# Shaping a nanobody against a long-chain fatty acid--CoA ligase

A loop proline, flanked by a leucine and a tyrosine, marks the binding site on this long-chain fatty acid--CoA ligase from Bacteroidota. Nearby helices add both nonpolar and charged side chains. The binder is a 119-residue nanobody, numbered sequentially rather than by an antibody scheme. All structures and binding effects described here are computed estimates that await experimental confirmation.

Target sequence: MLLTASGQNVYPEEIEARLNNLPYVAESVVLLRDLRLVALVYPDMAAVNADQITPEKLDAIMHENRETLNKSVANYEKISAIELVDNEFEKTPKKSIKRFLYS

Starting nanobody: QVQLVESGGGLVQAGGTLKLSCAASGSNIILIYMAWYRQAPGKQRELVASINRRGKTYYADSVKGRFTISKDNAENTLYLRMNSLKPEDTAVYYCKALVLEDDDLDFYWGQGTQVTVSS

Modelled complex:
Amino acid sequence: MLLTASGQNVYPEEIEARLNNLPYVAESVVLLRDLRLVALVYPDMAAVNADQITPEKLDAIMHENRETLNKSVANYEKISAIELVDNEFEKTPKKSIKRFLYS
Amino acid sequence: QVQLVESGGGLVQAGGTLKLSCAASGSNIILIYMAWYRQAPGKQRELVASINRRGKTYYADSVKGRFTISKDNAENTLYLRMNSLKPEDTAVYYCKALVLEDDDLDFYWGQGTQVTVSS
């Protein structure tokens, strides 16, 4: 659970589940940075490579993914940015993402 | 040259049913992501439902249980079946798709189809 500047509770797992169904998203972590929601995204590199997607196109798709997500959530749940990461997120032995490493 | 063409809109009484279609045309296209949006007068365009390449769906809370999105990959056609229509469903409905045509990947919009629900 994250607490926004407006005092609303945000459940990052729910937002991440929606992001993970958007084009070329493999994994995501939603977190607060400077009181703004940011999504870290590890892209689906198998699909990116199979479809021969350029880095410029991938960035454009992620901009559209942010807009798509933000039309599906409440105002206090809107993410301000998507940041691509180069590596899979580190996980516990139970396969949960170690969120504290990315805060 | 990719084009999206919506059909199936119209005037219907509250409680009624409509089925919208969106046909995608183009040479050797792959539909990566498809969605229905709507825009009521004086409101911003909102996401209604979507379906990805793998068939995973999303529905806005206002339409869950009443609307069903589906696709026919052989016909490159997206559908929205709308049951139990309410006056607040009145809007222009737009098809949006992320389409891969050869090496060209881009988003496309249809021109929209009017749905009017009378009370």

Each variant mutates the best binder so far, called the working design, and is compared with it.

## 1. R54->I and K96->R

The binder's R54, in CDR2, grazes target D44, while K96, in CDR3, forms a salt bridge with target E64. Should R54->I and K96->R be made, recognition of the target is predicted to deteriorate. R96 keeps the bridge and I54 finds no lasting partner. These contacts do not explain the loss, and the starting nanobody remains the working design.

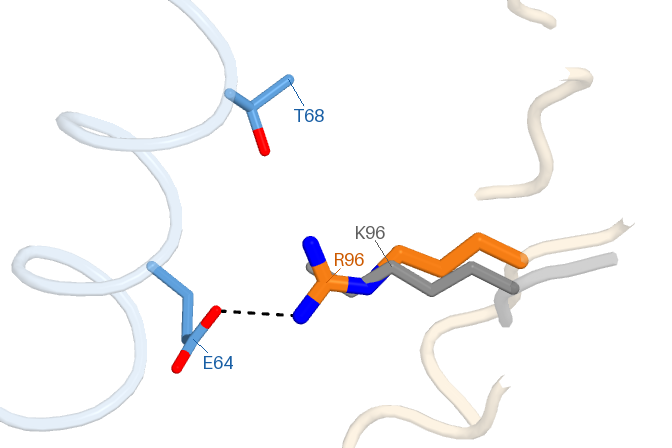
K96->R beside target E64 and T68, with the old side chain gray, the new one orange and target residues blue. Throughout, dashed lines are the polar contacts of just the one model drawn; some don't hold up in repeat predictions, and the text doesn't count them.

## 2. K56->T

K56, in CDR2, rests against target N21. Under K56->T, the modelled interface becomes stronger, and the mutation is carried forward. Threonine touches the same asparagine, perhaps at a lower cost in ordering than a long, flexible lysine.

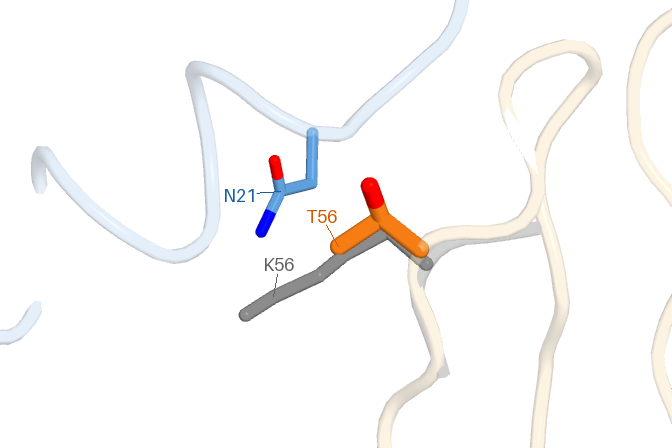
K56->T beside target N21.

## 3. L98->I and L100->P

In CDR3, L98 lies against target P23 and L100 against target D51. Under L98->I and L100->P, predicted affinity moves sharply downward. The variant cannot be placed reliably on the target and is discarded. Proline restricts the backbone and may distort CDR3, although the two mutations are not separated here.

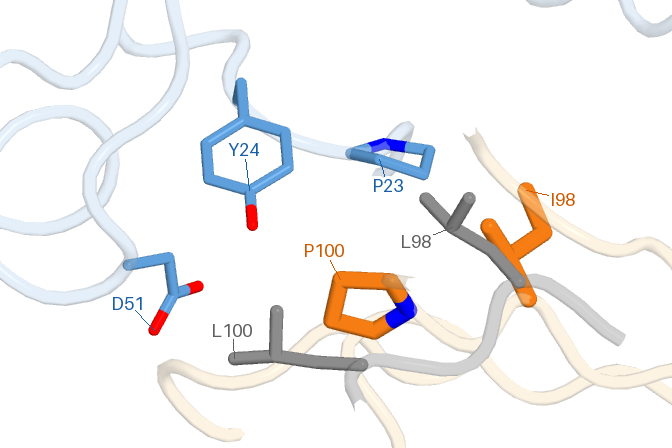
L98->I and L100->P with target P23, Y24 and D51.

## 4. Y33->W and D103->G

Y33, in CDR1, covers target L22 and P23, and D103, in CDR3, only brushes target Q52. Taken together, Y33->W and D103->G appear to favor predicted binding, and both enter the working design. W33 retains target P23 and reaches T68 in place of L22, while G103 makes no persistent contact. The broader ring may cover the proline better, or glycine may relax the loop.

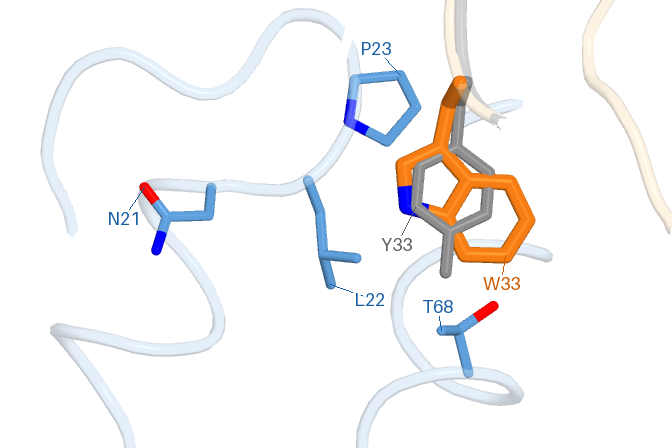
Y33->W among target N21, L22, P23 and T68.

## 5. L98->I and L100->R

The binder's L98 and L100 still meet target P23 and D51, respectively. As for L98->I with L100->R, the binder ends up binding far worse in the model, and neither is kept. I98 stays on the proline, while R100 hydrogen-bonds to the backbone of target D51 without forming a salt bridge. The binder moves, with its Y37 trading target K71 for T68, its W33 leaving T68 and its N52 losing a hydrogen bond to target N21. Position 100 may need a nonpolar side chain.

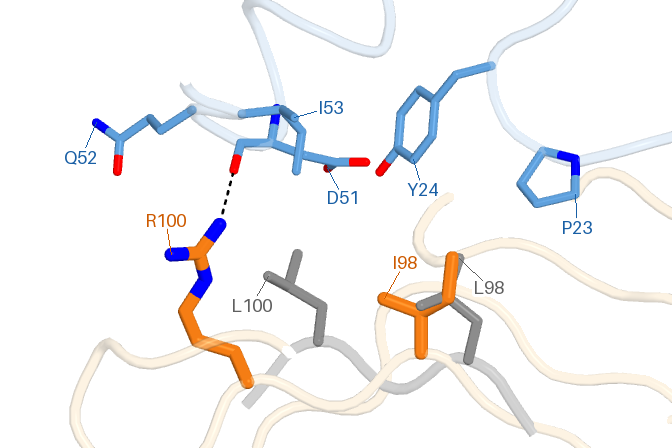
L98->I and L100->R near target P23, Y24 and D51.

## 6. I32->L and L98->I

I32, in CDR1, leans on target Y24, and L98 on target P23. The variant carrying I32->L and L98->I is predicted to bind better and becomes the working design. L32 now meets target D51, and I98 keeps the proline.

The nanobody settles differently, bringing framework residue Y37 from target K71 to T68 and framework Q44 against target S72 and V73. Its W33 leaves T68, and its N52 loses the bond to target N21. Since I98 is acceptable here, the substitutions at position 100 are the likelier cause of the losses in variants 3 and 5.

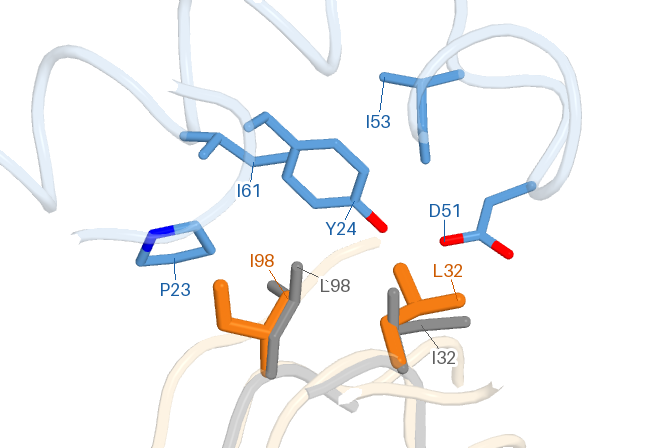
I32->L and L98->I near target P23, Y24 and D51, with the old binder laid onto the new pose.

## 7. R54->I and K96->R

In the new orientation, R54 touches target A47, while K96 lies along target E64, forms a salt bridge with it and hydrogen-bonds to target T68. Should R54->I and K96->R be made now, recognition is expected to deteriorate, so the pair is set aside.

I54 only skims target A50, and R96 keeps the bridge but loses T68. The binder's R53 gains contacts with target A50 and D51, but framework R45 loses its backbone hydrogen bonds to target K71 and S72. Arginine's bulkier tip may fit poorly at position 96.

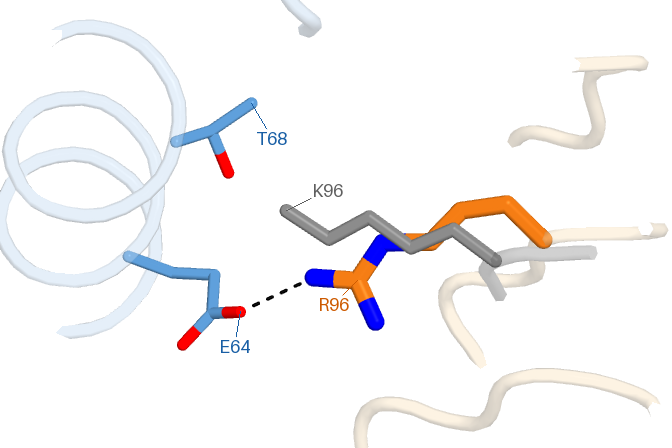
K96->R beside target E64 and T68.

## 8. T56->K and K96->R

T56 no longer has a regular partner on the target, whereas K96 engages target E64 and T68. Under T56->K and K96->R, the computed interface becomes weaker, and the working design stands. K56 is also out of contact. R96 holds E64 but misses T68, the binder's R45 again loses its backbone bonds, and its F107 leaves target A60. The repeated pattern casts suspicion on R96.

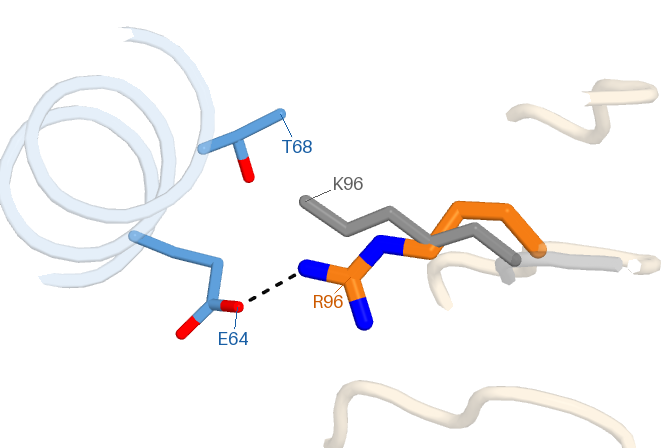
K96->R with target E64 and T68.

## 9. L32->I and R54->A

L32 sits against target D51 and R54 against target A47. Under L32->I and R54->A, predicted affinity moves downward, and neither is retained. I32 merely grazes target Y24 and I53, while A54 reaches nothing consistently. Isoleucine branches closer to the backbone than leucine and may suit this spot less well, though shortening residue 54 could also contribute.

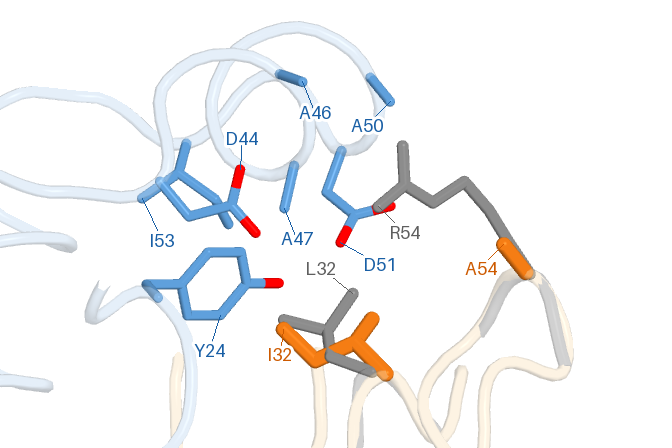
L32->I and R54->A near target Y24, A47, D51 and I53.

## 10. K96->R and D102->G

K96 links target E64 and T68, while D102, in CDR3, has no stable contact. Taken as a pair, K96->R and D102->G appear to disfavor predicted binding and are rejected. G102 remains unengaged. R96 again keeps E64 without T68, and the binder's R45 bonds and its F107 contact with target A60 disappear. Arginine is never tested alone, but its poor showing with three different partners suggests that charge is insufficient here.

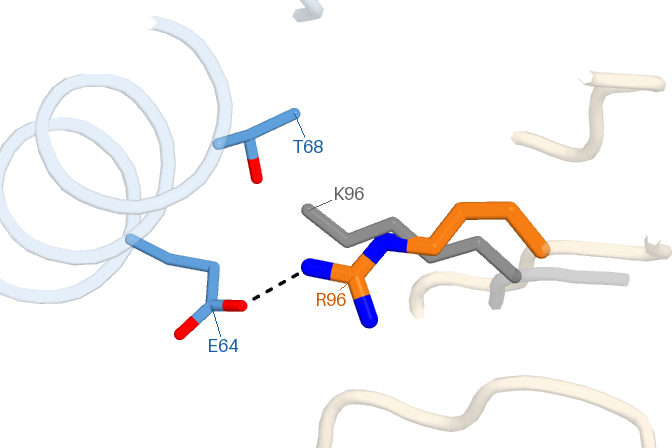
K96->R next to target E64 and T68.

## 11. L100->R and L105->I

In CDR3, L100 now rests on target K57, and L105 spans target K57 and I61. As for L100->R with L105->I, the binder is predicted to end up binding far worse, and the variant is dropped. R100 again bonds to the backbone of target D51, I105 keeps only K57, and the binder's R45 loses its backbone bonds. Leucine can lie along the hydrocarbon stem of target K57, whereas arginine brings a like charge and may be drawn elsewhere.

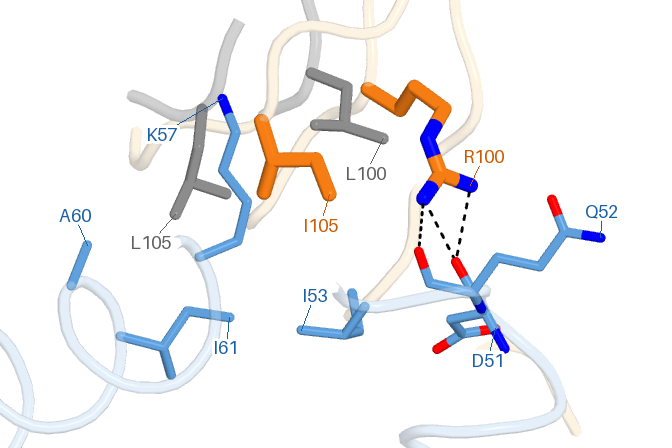
L100->R and L105->I near target D51, K57 and I61.

## 12. L105->I

L105 contacts target K57 and I61 on one helix. The L105->I variant is predicted to bind worse and is not kept. Isoleucine touches both residues, but the binder's L100 loses K57, suggesting that the altered branching disturbs how the loop sits. The drop is smaller than in variant 11, which points to an added cost from R100 there.

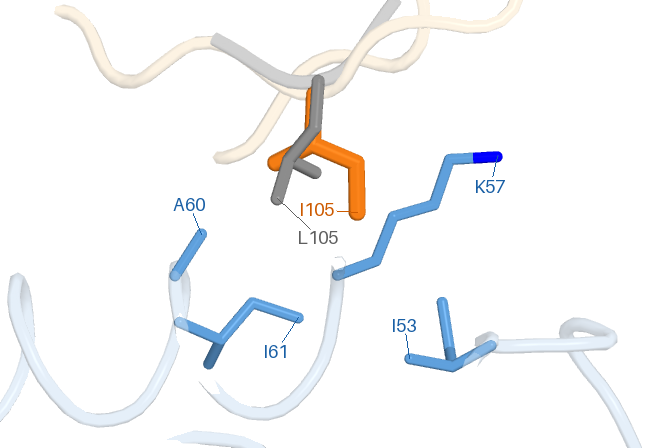
L105->I with target I53, K57, A60 and I61.

## 13. I98->V and F107->R

I98 meets target P23, and F107, also in CDR3, covers target A60, I61 and E64. Should I98->V and F107->R be made, modelled recognition will deteriorate severely, so the working design is unchanged.

V98 scarcely reaches the proline, and R107 exchanges the ring's broad coverage for a salt bridge with E64. The binder reorients, pulling L32, Y37 and Q44 off target D51, T68 and S72, respectively. The new charge pair apparently cannot compensate for the nonpolar contact lost at the two positions.

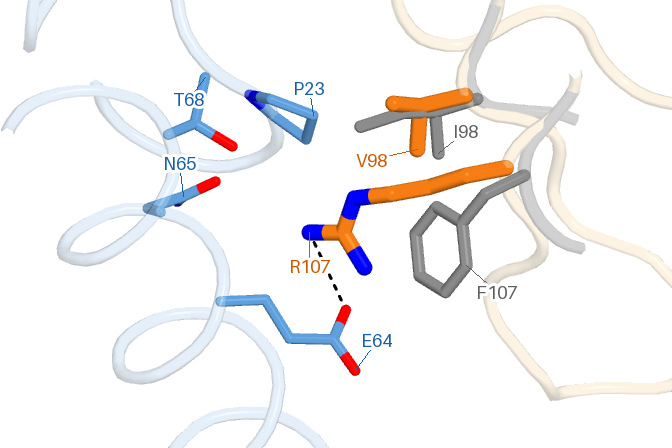
I98->V and F107->R near target P23, E64 and T68, with the old binder laid onto the new pose.

## 14. N52->Y

N52, in CDR2, makes no sustained contact with the target. Under N52->Y, the predicted interface becomes neither stronger nor weaker, and asparagine stays. Y52 lies against target Y24 and A47 and hydrogen-bonds to the Y24 backbone. However, the binder's R45 loses its bond to target S72, and framework W109 leaves target K71. The gains and losses may simply cancel.

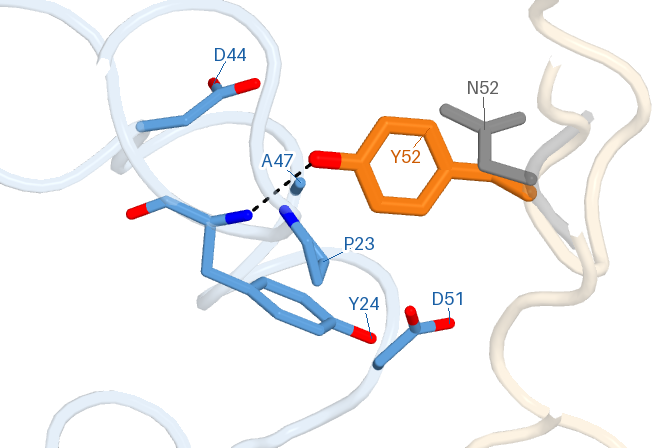
N52->Y near target P23, Y24 and A47.

## 15. L32->V and Y58->V

L32 touches target D51, while Y58, in CDR2, both lies against and hydrogen-bonds to target N21. Under L32->V and Y58->V, computed affinity moves steeply downward, and both are discarded. V32 turns to target P23 and Y24, and V58 touches N21 without the hydrogen bond. The binder slides, its Y37 leaving target T68 and its Q44 leaving target S72 and V73. The larger side chains probably help hold the orientation, though their shares are unresolved.

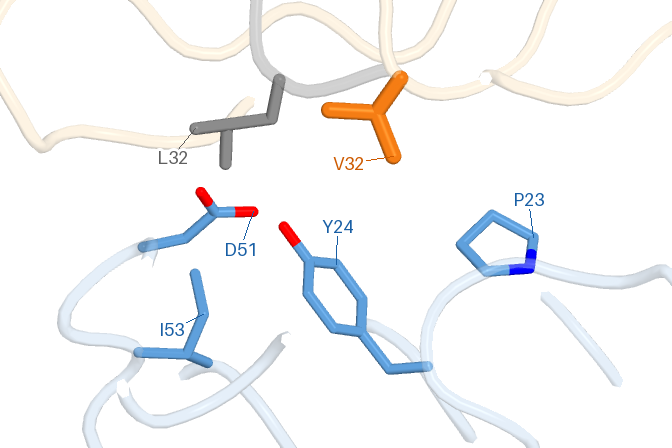
L32->V near target P23, Y24, D51 and I53.

## 16. L32->V and W33->L

In CDR1, L32 contacts target D51 and W33 covers target P23. Taken together, L32->V and W33->L appear to disfavor predicted binding strongly and are not adopted. No dependable bound arrangement emerges. Both replacements are nonpolar but smaller, which suggests that size and shape matter here as well as hydrophobicity.

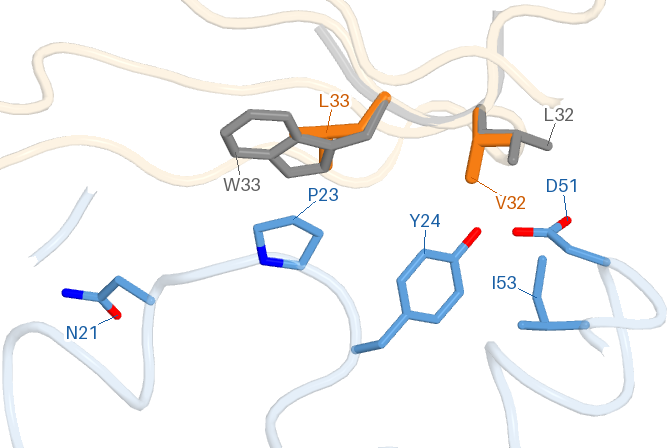
L32->V and W33->L near target P23, Y24 and D51, with the variant laid onto the earlier design's pose.

## 17. L32->K and W33->Q

The same CDR1 pair, L32 and W33, faces target D51 and P23. As for L32->K with W33->Q, the binder ends up binding far worse in the prediction, and the working design is retained. The model again finds no trustworthy placement. Lysine could in principle pair with the aspartate, but glutamine offers no aromatic face for the proline, and two polar side chains may be costly to bury.

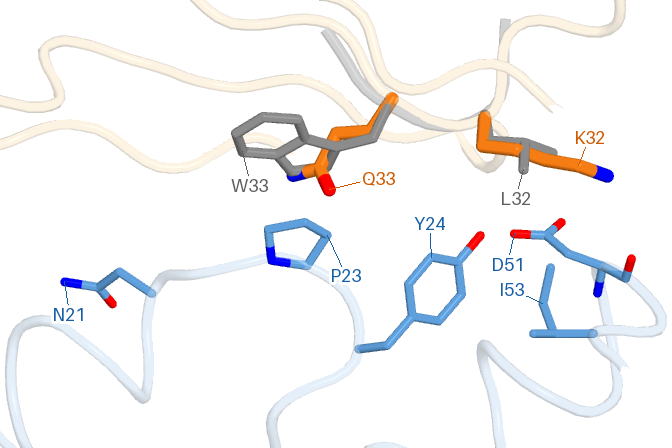
L32->K and W33->Q near target P23, Y24 and D51, with the variant laid onto the earlier design's pose.

## 18. R54->I and K96->Q

R54 touches target A47, and K96 bonds to target E64 and T68. The variant with R54->I and K96->Q shows no clear predicted gain or loss and is not carried forward. I54 is out of contact, and Q96 gives up the salt bridge but keeps the hydrogen bond to T68. The binder's R53 gains contact with target D51, while its L47 leaves target N21.

Variant 7 differs only in having arginine at 96 and fares worse. Fit and the bond to T68 may therefore matter more than positive charge.

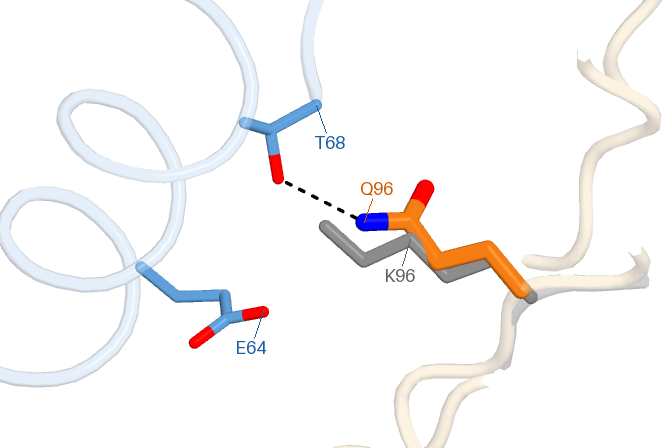
K96->Q beside target E64 and T68.

## What the target asks of a binder

The best design is variant 6, which carries I32->L, Y33->W, K56->T, L98->I and D103->G. It is predicted to bind far better than the starting nanobody, with a confidently modelled interface.

Final nanobody: QVQLVESGGGLVQAGGTLKLSCAASGSNIILLWMAWYRQAPGKQRELVASINRRGTTYYADSVKGRFTISKDNAENTLYLRMNSLKPEDTAVYYCKAIVLEDGDLDFYWGQGTQVTVSS

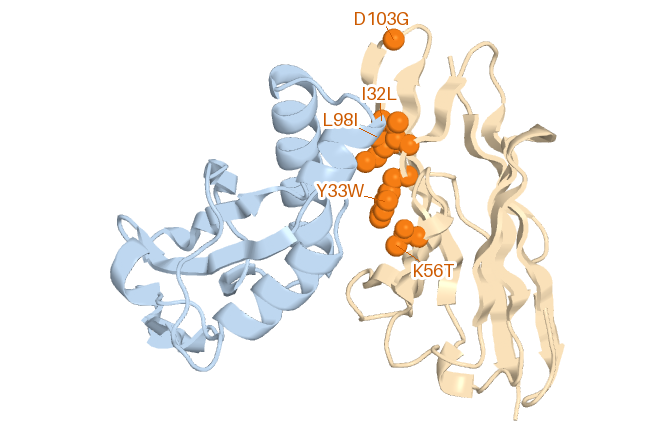
The final complex, with the target pale blue, the binder pale orange and side chains that differ from the start as orange spheres.

The predictions favor substantial nonpolar side chains around target P23 and D51: tryptophan at binder position 33, isoleucine at 98 and leucine at 32. Along the target helix bearing K57, A60, I61 and E64, they favor leucines at 100 and 105 and phenylalanine at 107. Most of these preferences rest on paired mutations, although that for L105 is shown directly.

Around this core, the model favors a slender hydrogen-bonding side chain at 96, lysine or glutamine, that reaches target T68. The binder's Y58 bonds to target N21 and its R53 pairs with target D51, while framework residues Y37, Q44, R45 and W109 hold the target from T68 to V73. Positions 52 and 54 appear more tolerant.

The predictions argue against arginine at 96, 100 or 107, proline at 100, isoleucine at 105, and smaller or polar residues at 32 and 33. They give little reward for an added polar bond that comes at the expense of nonpolar coverage or framework contact.